A nanobody against a plant acyl carrier protein

How can a binder grip a surface that is part oily, part acidic and part almost bare backbone? This site on a flowering plant's acyl carrier protein sets helices bearing hydrophobic and negatively charged side chains beside a glycine-rich loop. Every structure and outcome here is a computational prediction, and nothing has been measured in an assay.

The target: MSSTFASSPLPMTLQCTSSMRNKSTTLYLHNNLSAKAQPETLEVVQEIIAKQLSLEQSAVIPQTKFSDLGADSLDTVEIMMALEEKFGVSIGEGGAEGISTVQDAADLIEKVKASSAS

The starting nanobody: QVQLVETGGGLVQAGGSLRLSCAASGNTSSIEVMGWFRQAPGKQRELVAAINRDGRTRYADSVKGRFTISRDNTKGSVYLQMNSLKPEDTAVYYCAAFIFTEDNILKAYWGRGTQVTVSS

Folding the sequences together gives this model.
Amino acid sequence: MSSTFASSPLPMTLQCTSSMRNKSTTLYLHNNLSAKAQPETLEVVQEIIAKQLSLEQSAVIPQTKFSDLGADSLDTVEIMMALEEKFGVSIGEGGAEGISTVQDAADLIEKVKASSAS
Amino acid sequence: QVQLVETGGGLVQAGGSLRLSCAASGNTSSIEVMGWFRQAPGKQRELVAAINRDGRTRYADSVKGRFTISRDNTKGSVYLQMNSLKPEDTAVYYCAAFIFTEDNILKAYWGRGTQVTVSS
């Protein structure tokens, strides 16, 4: 993003050092759109879910809830473990973040990877 | 909202038995799935056994017939009876609780883990 640079990840009160164009500070602090999953991550997540549920990958639509794909409570836990294994992440302790849809899972994985990679 | 405390780990000879206990506190009435997971050094955390509110269970293939999960819904406790232990079972064992919200959002809570070491 050529117009939205993050230099030395300073907080919202960055004053005299805004030498590059920076109007995306709000996006960093809301931790929402900047953590959206990359297409590659979403594709891998879809593949894993399809494999775990014995579905075709084309049936695993990003906005679909796991329950709508036929996953019961134990299936959903197993999917979570498969994603953690594939991406080498630990999905949120304390339940602050959760997953409901395929897209949510991909977004959370990207968010966790960004937080731990820093 | 949920806190989990594991007990019962330790050192045991191959072929021996251990019983792990996990006590949940906090908002335990909304817990749908409880389970045991393990992580050996240099490996990813894997599911060992899980049990839902209705008493349905899942086991890893490597522990079927040797481990038994049970749950006391009134106490918010889950147990893992481990028999015929093998050195390959050596790991840190974590208790976990899973809650599904009204929007079907899965939230996971983890204990601190208890060490199980099986000597040959």

Numbering is sequential along each chain, with no antibody scheme. All mutations are in the nanobody, and each trial is compared with the reference, the best design so far.

Trial 1. What follows from two CDR3 mutations, N to D at position 104 and A to S at position 108? N104 grazes target S67, I99 and S100, while A108 makes a backbone hydrogen bond with target G95. Prediction: binding is improved, and this design becomes the reference. Binder D104 adds a light touch on target K65, and S108 hydrogen-bonds to the backbone of target G92. A small polar residue may suit that exposed backbone, but the mutations' effects cannot be separated.

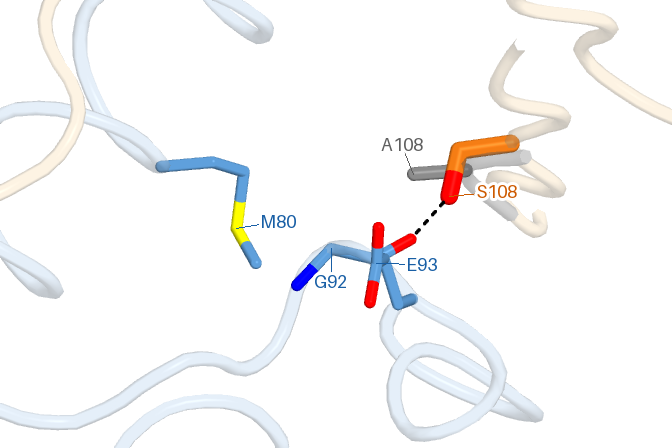
A to S at position 108 beside target M80, G92 and E93, with the old side chain gray, the new one orange and the target's residues blue. In every panel, a dashed line is a polar contact in that particular model; the text counts only contacts that most of the models share.

Trial 2. What about V to L at position 33 in CDR1, with N to D at position 52 in CDR2? V33 rests against target S73, L74 and V77, and N52 against target L74. Prediction: the pair destabilizes the complex. L33 loses target S73, D52 sits near the like charge of target D72, and binder R58 loses its salt bridge to D72. Repulsion is a plausible cause, though the leucine may also fit less well.

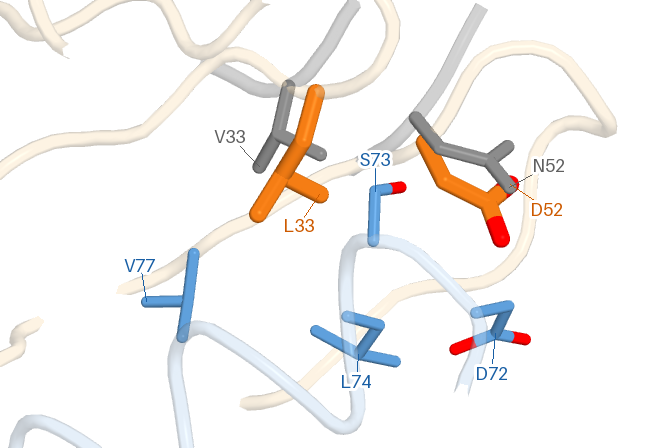
V to L at position 33 and N to D at position 52, with target D72, S73, L74 and V77.

Trial 3. In CDR3, F98 lies against V77 on a target helix. What does F to S at position 98 do? Prediction: the variant is expected to be a far weaker binder. The model cannot place it with confidence, so there are no new contacts to read. A small polar side chain presumably leaves the hydrophobic valine uncovered.

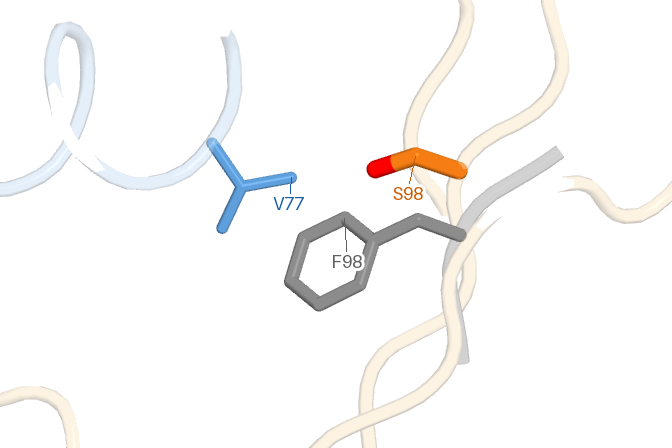
F to S at position 98, with target V77.

Trial 4. How does F to L at position 98 fare, again replacing the ring that meets target V77? Prediction: binding is reduced. L98 only brushes the valine. Leucine keeps the hydrophobic character, so the ring's size and shape probably matter as well.

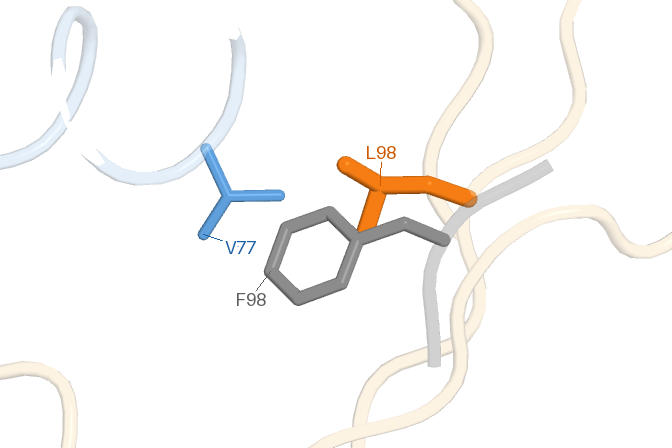
F to L at position 98, with target V77.

Trial 5. Suppose F to N at position 98 comes with D to T at position 104? F98 covers target V77, and binder D104 lightly touches target K65, S67, I99 and S100. Prediction: this is expected to be a weaker binder. N98 scarcely reaches V77, T104 settles against target G98 and S100, and binder I105 loses target G98. Given trials 3 and 4, the missing ring is the likelier cause.

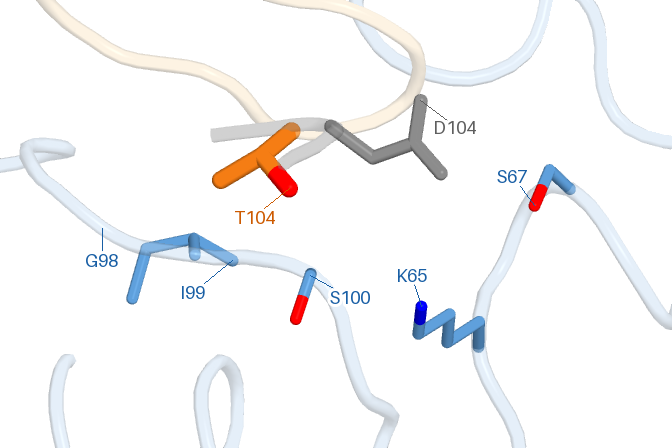
D to T at position 104, with target K65, S67, G98, I99 and S100.

Trial 6. What comes of T to Q at position 57 in CDR2 and I to L at position 105 in CDR3? T57 skims target L74, and I105 leans on target G98. Prediction: binding is essentially unchanged, and the reference stays. Q57 remains marginal, L105 contacts target G98 and I99, and binder D103 gains a backbone hydrogen bond to target S100. Exchanging similar hydrocarbons at 105 may simply alter little.

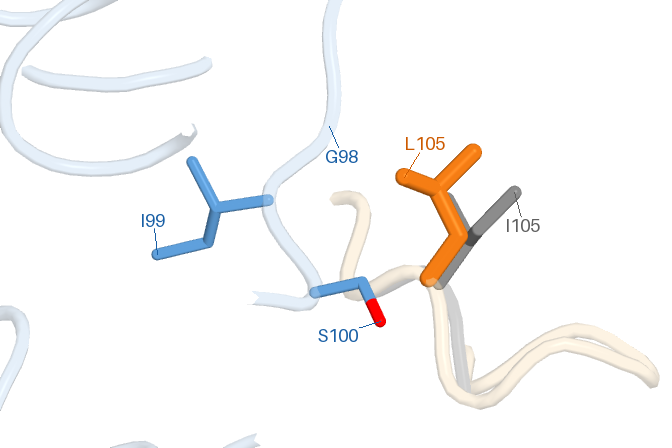
I to L at position 105, with target G98, I99 and S100.

Trial 7. How does the complex respond to I to F at position 51 in CDR2 and K to Y at position 107 in CDR3? I51 has only a glancing contact with target L74, as K107 does with target E97. Prediction: the pair stabilizes the complex, and both mutations enter the reference. F51 stays peripheral, while Y107 lies across target G95, E97 and G98. Binder N52 and D103 gain hydrogen bonds to target S73 and K65, respectively, although binder R58 loses its bridge to target D72. A flat ring on a glycine-rich loop is the likeliest benefit, but neither mutation is tested alone.

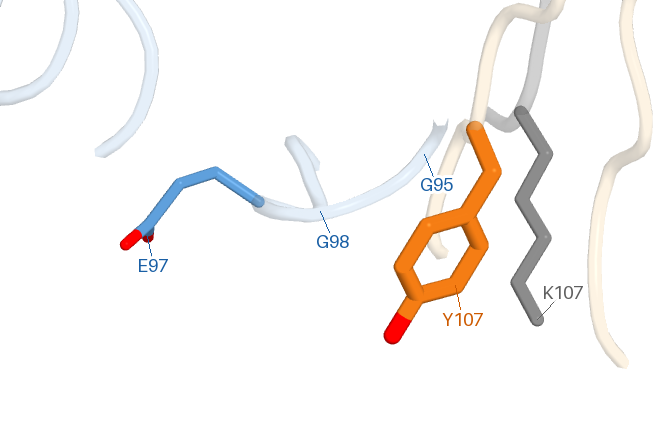
K to Y at position 107, with target G95, E97 and G98.

Trial 8. The backbone of binder L106 hydrogen-bonds with that of target I99. What happens with L to T at position 106? Prediction: binding is reduced. T106 pairs with target A96 instead, and the binder's neighboring hydrogen bonds to target K65 and S67 disappear. The short, branched side chain may seat CDR3 differently, which would explain how it disturbs a backbone contact.

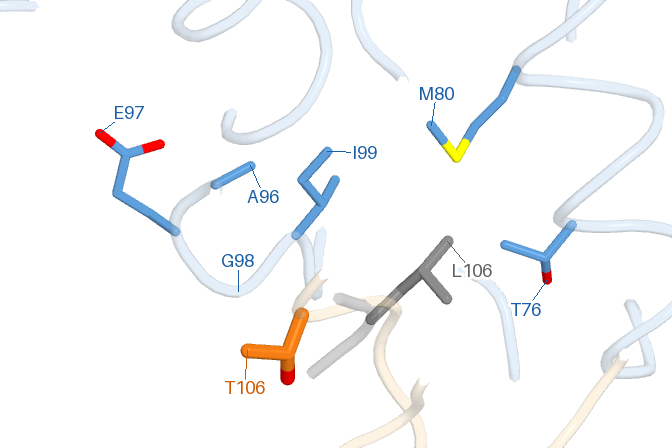
L to T at position 106, with target T76, M80, A96 and I99.

Trial 9. What about D to S at position 104 with Y to P at position 107? Binder D104 now hydrogen-bonds to target S67 and S100, and Y107 covers target G95, E97 and G98. Prediction: together they destabilize the complex. Both new residues make only faint contact, and the backbone bond to target I99 passes from binder L106 to I105. Binder D103 gains a salt bridge with target K65, but this apparently cannot offset the lost contacts and shifted loop.

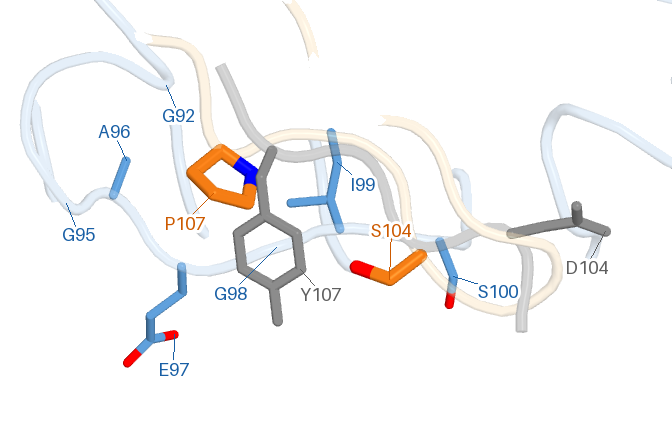
D to S at position 104 and Y to P at position 107, with target G92, A96, G98, I99 and S100.

Trial 10. Where do V to I at position 33 and F to P at position 100 lead? V33 meets target S73, L74 and V77, while F100, in CDR3, sits on target S73 and T76. Prediction: binding is greatly reduced. I33 loses V77, P100 makes no lasting contact, and binder L106 loses its backbone bond with target I99. Proline removes a ring and constrains the backbone, making it the likelier cause, though isoleucine may contribute.

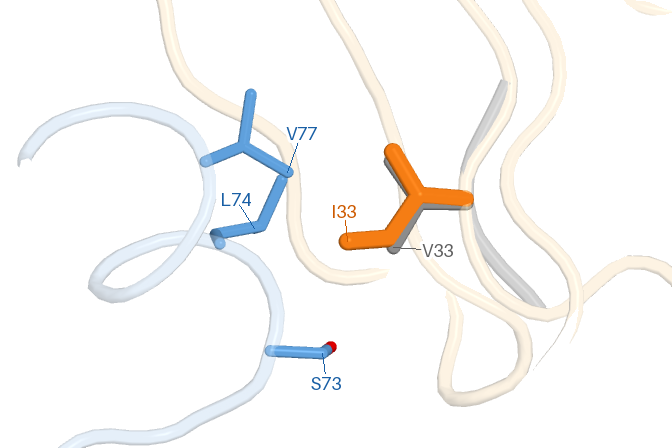
V to I at position 33, the old binder laid onto the new pose, with target S73, L74 and V77.

Trial 11. Binder I105 rests on target G98. What is the effect of I to R at position 105? Prediction: the variant is expected to be a stronger binder and becomes the reference. R105 keeps that packing, hydrogen-bonds to the G98 backbone and forms a salt bridge with the target's own D104. A longer side chain with a polar end may suit this spot better than a compact hydrocarbon.

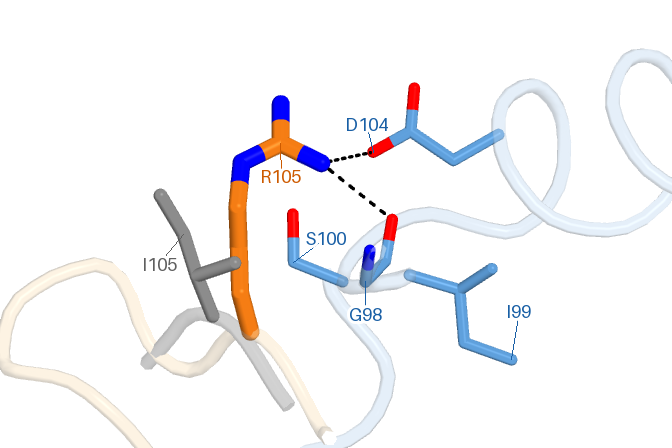
I to R at position 105, with target G98, I99, S100 and D104.

Trial 12. What if we make F to V at position 100 and Y to V at position 107? F100 contacts target S73 and T76, and Y107 spans target G95, E97 and G98. Prediction: this is expected to be a weaker binder. V100 has no persistent contact, and V107 keeps only G95. Valine seems too short to stand in for these rings, though the cost of each mutation is unknown.

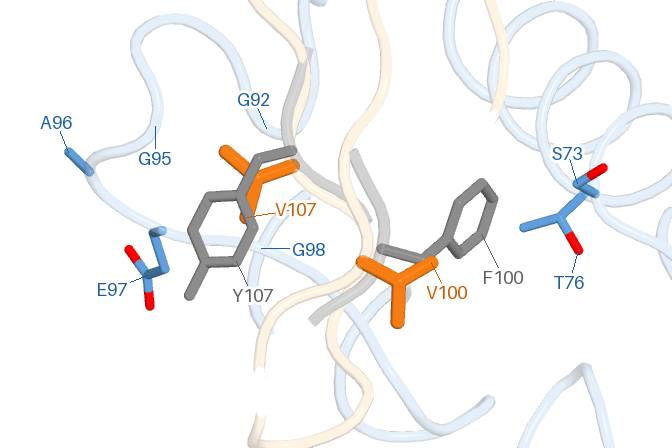
F to V at position 100 and Y to V at position 107, with target S73, T76, G95, E97 and G98.

Trial 13. What does L to M at position 106 bring, where leucine makes the backbone bond with target I99? Prediction: binding is improved, and methionine joins the reference. M106 keeps the bond and packs against target T76 and M80. Nearby, binder W110 gains a hydrogen bond to the backbone of target G92, while binder Y109 leaves target G94 and G95. The flexible, unbranched chain probably reaches the helix without pulling the backbone out of place.

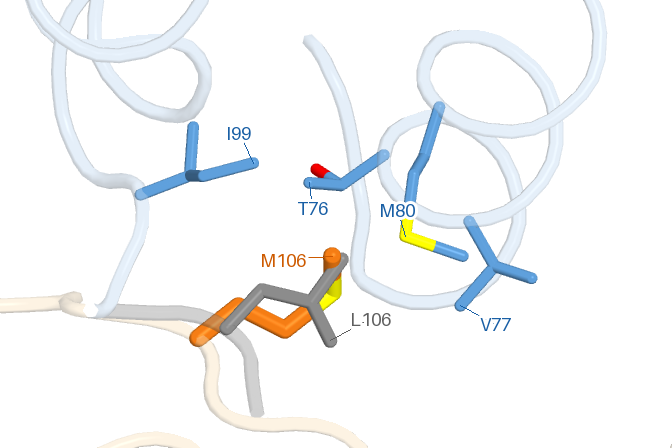
L to M at position 106, with target T76, V77, M80 and I99.

Trial 14. Binder R105 now lies along target G98, I99 and S100, hydrogen-bonding to G98 and bridging to target D104. What follows from R to Y at position 105? Prediction: binding is about the same, so arginine stays. Y105 keeps the packing without the hydrogen bond or salt bridge. This suggests that a large, polar-tipped side chain is enough and that the charge is dispensable.

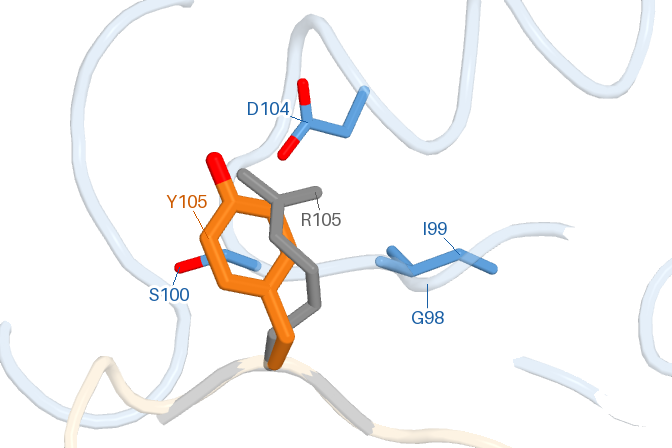
R to Y at position 105, with target G98, I99, S100 and D104.

Trial 15. What does S to F at position 29 do, at a CDR1 residue with no regular target contact? Prediction: the complex is neither stabilized nor destabilized appreciably, and the reference stands. F29 also stays clear of the target, so its ring presumably has nothing to cover.

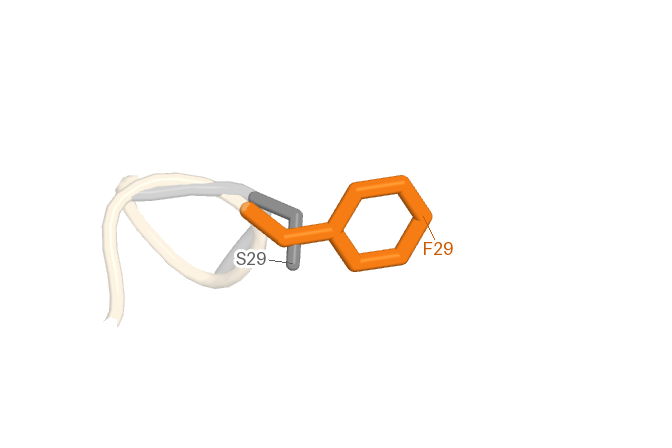
S to F at position 29, with no target residue close enough to draw.

Trial 16. And T to D at position 101, a CDR3 residue that likewise has no lasting contact? Prediction: binding is effectively unchanged, and the mutation is not kept. D101 finds no partner either, and is probably too far from the target's acids to be repelled.

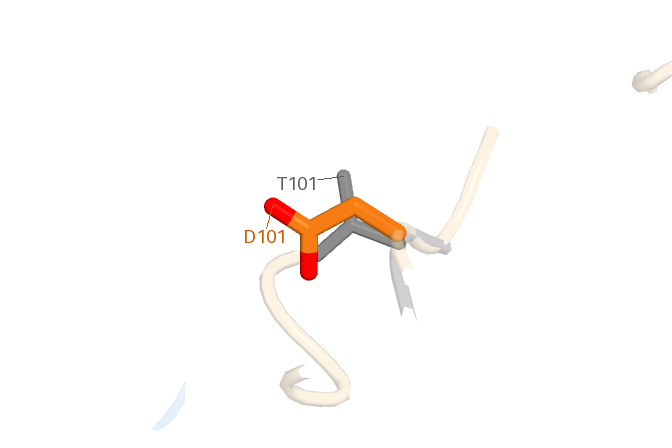
T to D at position 101, the old binder laid onto the new pose, with no target residue close enough to draw.

Trial 17. Binder Y107 currently lies on target E97 and G98. How does Y to P at position 107 fare alone? Prediction: it strongly destabilizes the complex. P107 only grazes target G95 and E97, binder F100 leaves target S73 and T76, and binder R45 loses target M81. Proline lacks both the broad ring and a backbone NH, and the distant losses suggest that it unsettles the whole pose.

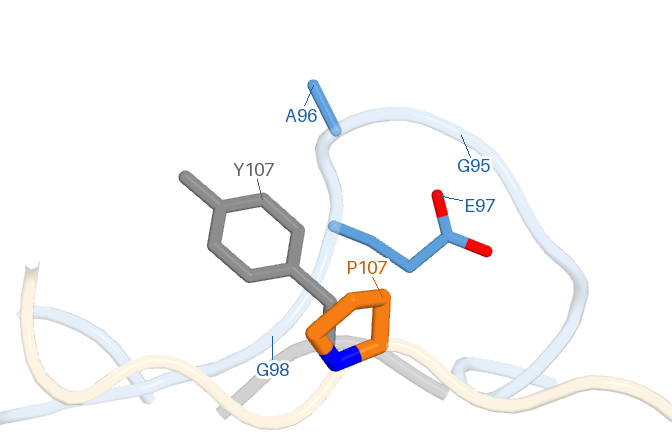
Y to P at position 107, with target G95, A96, E97 and G98.

Trial 18. What of M to T at position 106 with S to E at position 108? M106 contacts target T76 and M80 and bonds with target I99, while S108 fits against target G92 and hydrogen-bonds to its backbone. Prediction: the result is expected to be a much weaker binder. T106 retains only M80, and E108 meets M80 close to the like charge of target E84. Binder R45 loses its salt bridge to target E93. Trial 8 already counts against threonine, and repulsion probably adds to the cost.

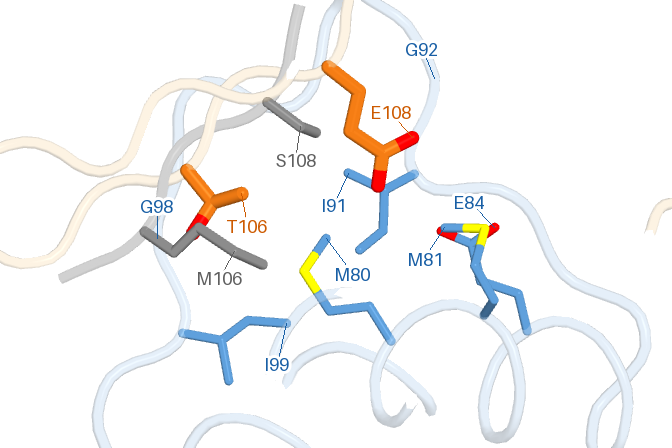
M to T at position 106 and S to E at position 108, with target M80, E84, G92 and I99.

Trial 19. Binder D103 makes a backbone hydrogen bond to target K65. What changes with D to E at position 103? Prediction: binding is about unchanged, and the reference holds. E103 makes a backbone bond to target S100 instead. With the charge conserved, one bond may simply substitute for the other.

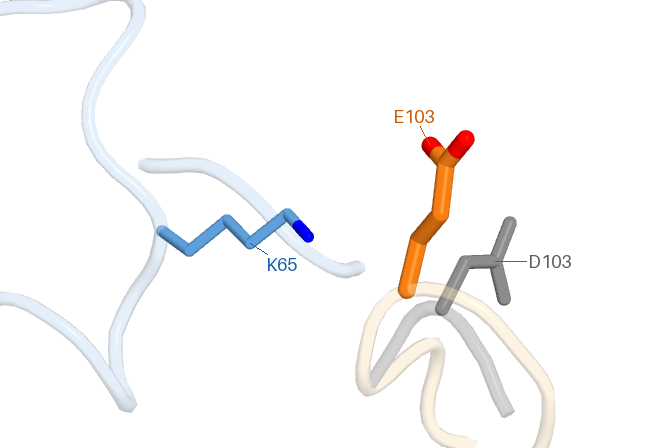
D to E at position 103, with target K65.

The best design overall comes from trial 13 and is expected to be a far stronger binder than the start, with a confidently modelled interface. It carries F51, D104, R105, M106, Y107 and S108.

Its sequence: QVQLVETGGGLVQAGGSLRLSCAASGNTSSIEVMGWFRQAPGKQRELVAAFNRDGRTRYADSVKGRFTISRDNTKGSVYLQMNSLKPEDTAVYYCAAFIFTEDDRMYSYWGRGTQVTVSS

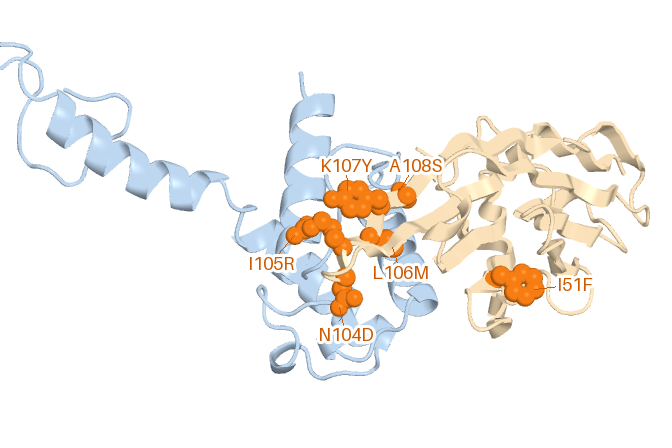
The whole final complex, target pale blue and binder pale orange, with side chains that differ from the start as orange spheres.

So what does this target want from a binder? On its helices, the predictions favor hydrophobic cover: binder F98 over target V77 and M80, and flexible M106 against target T76 and M80. Binder F100 on target S73 and T76 and V33 on target S73, L74 and V77 also seem worth keeping, though they are only replaced in paired mutations. The surrounding target acids are met by unmutated arginines, with binder R45 bridging to E84 and E93, R56 to D72, and R58 to D75 and E78.

Along the target's glycine-rich loop, the predictions favor a large, polar-tipped R or Y at binder position 105, a backbone bond from 106 to target I99, a flat ring at 107 and a small polar residue at 108. Binder D104, which hydrogen-bonds to target S67, and F51 each arrive with a partner mutation, so their own value is uncertain.

The predictions disfavor smaller residues at binder position 98, threonine at 106 and proline at 107. With less certainty, they also disfavor losing the ring at 100 and placing acids at 52 or 108, close to the target's own negative charges.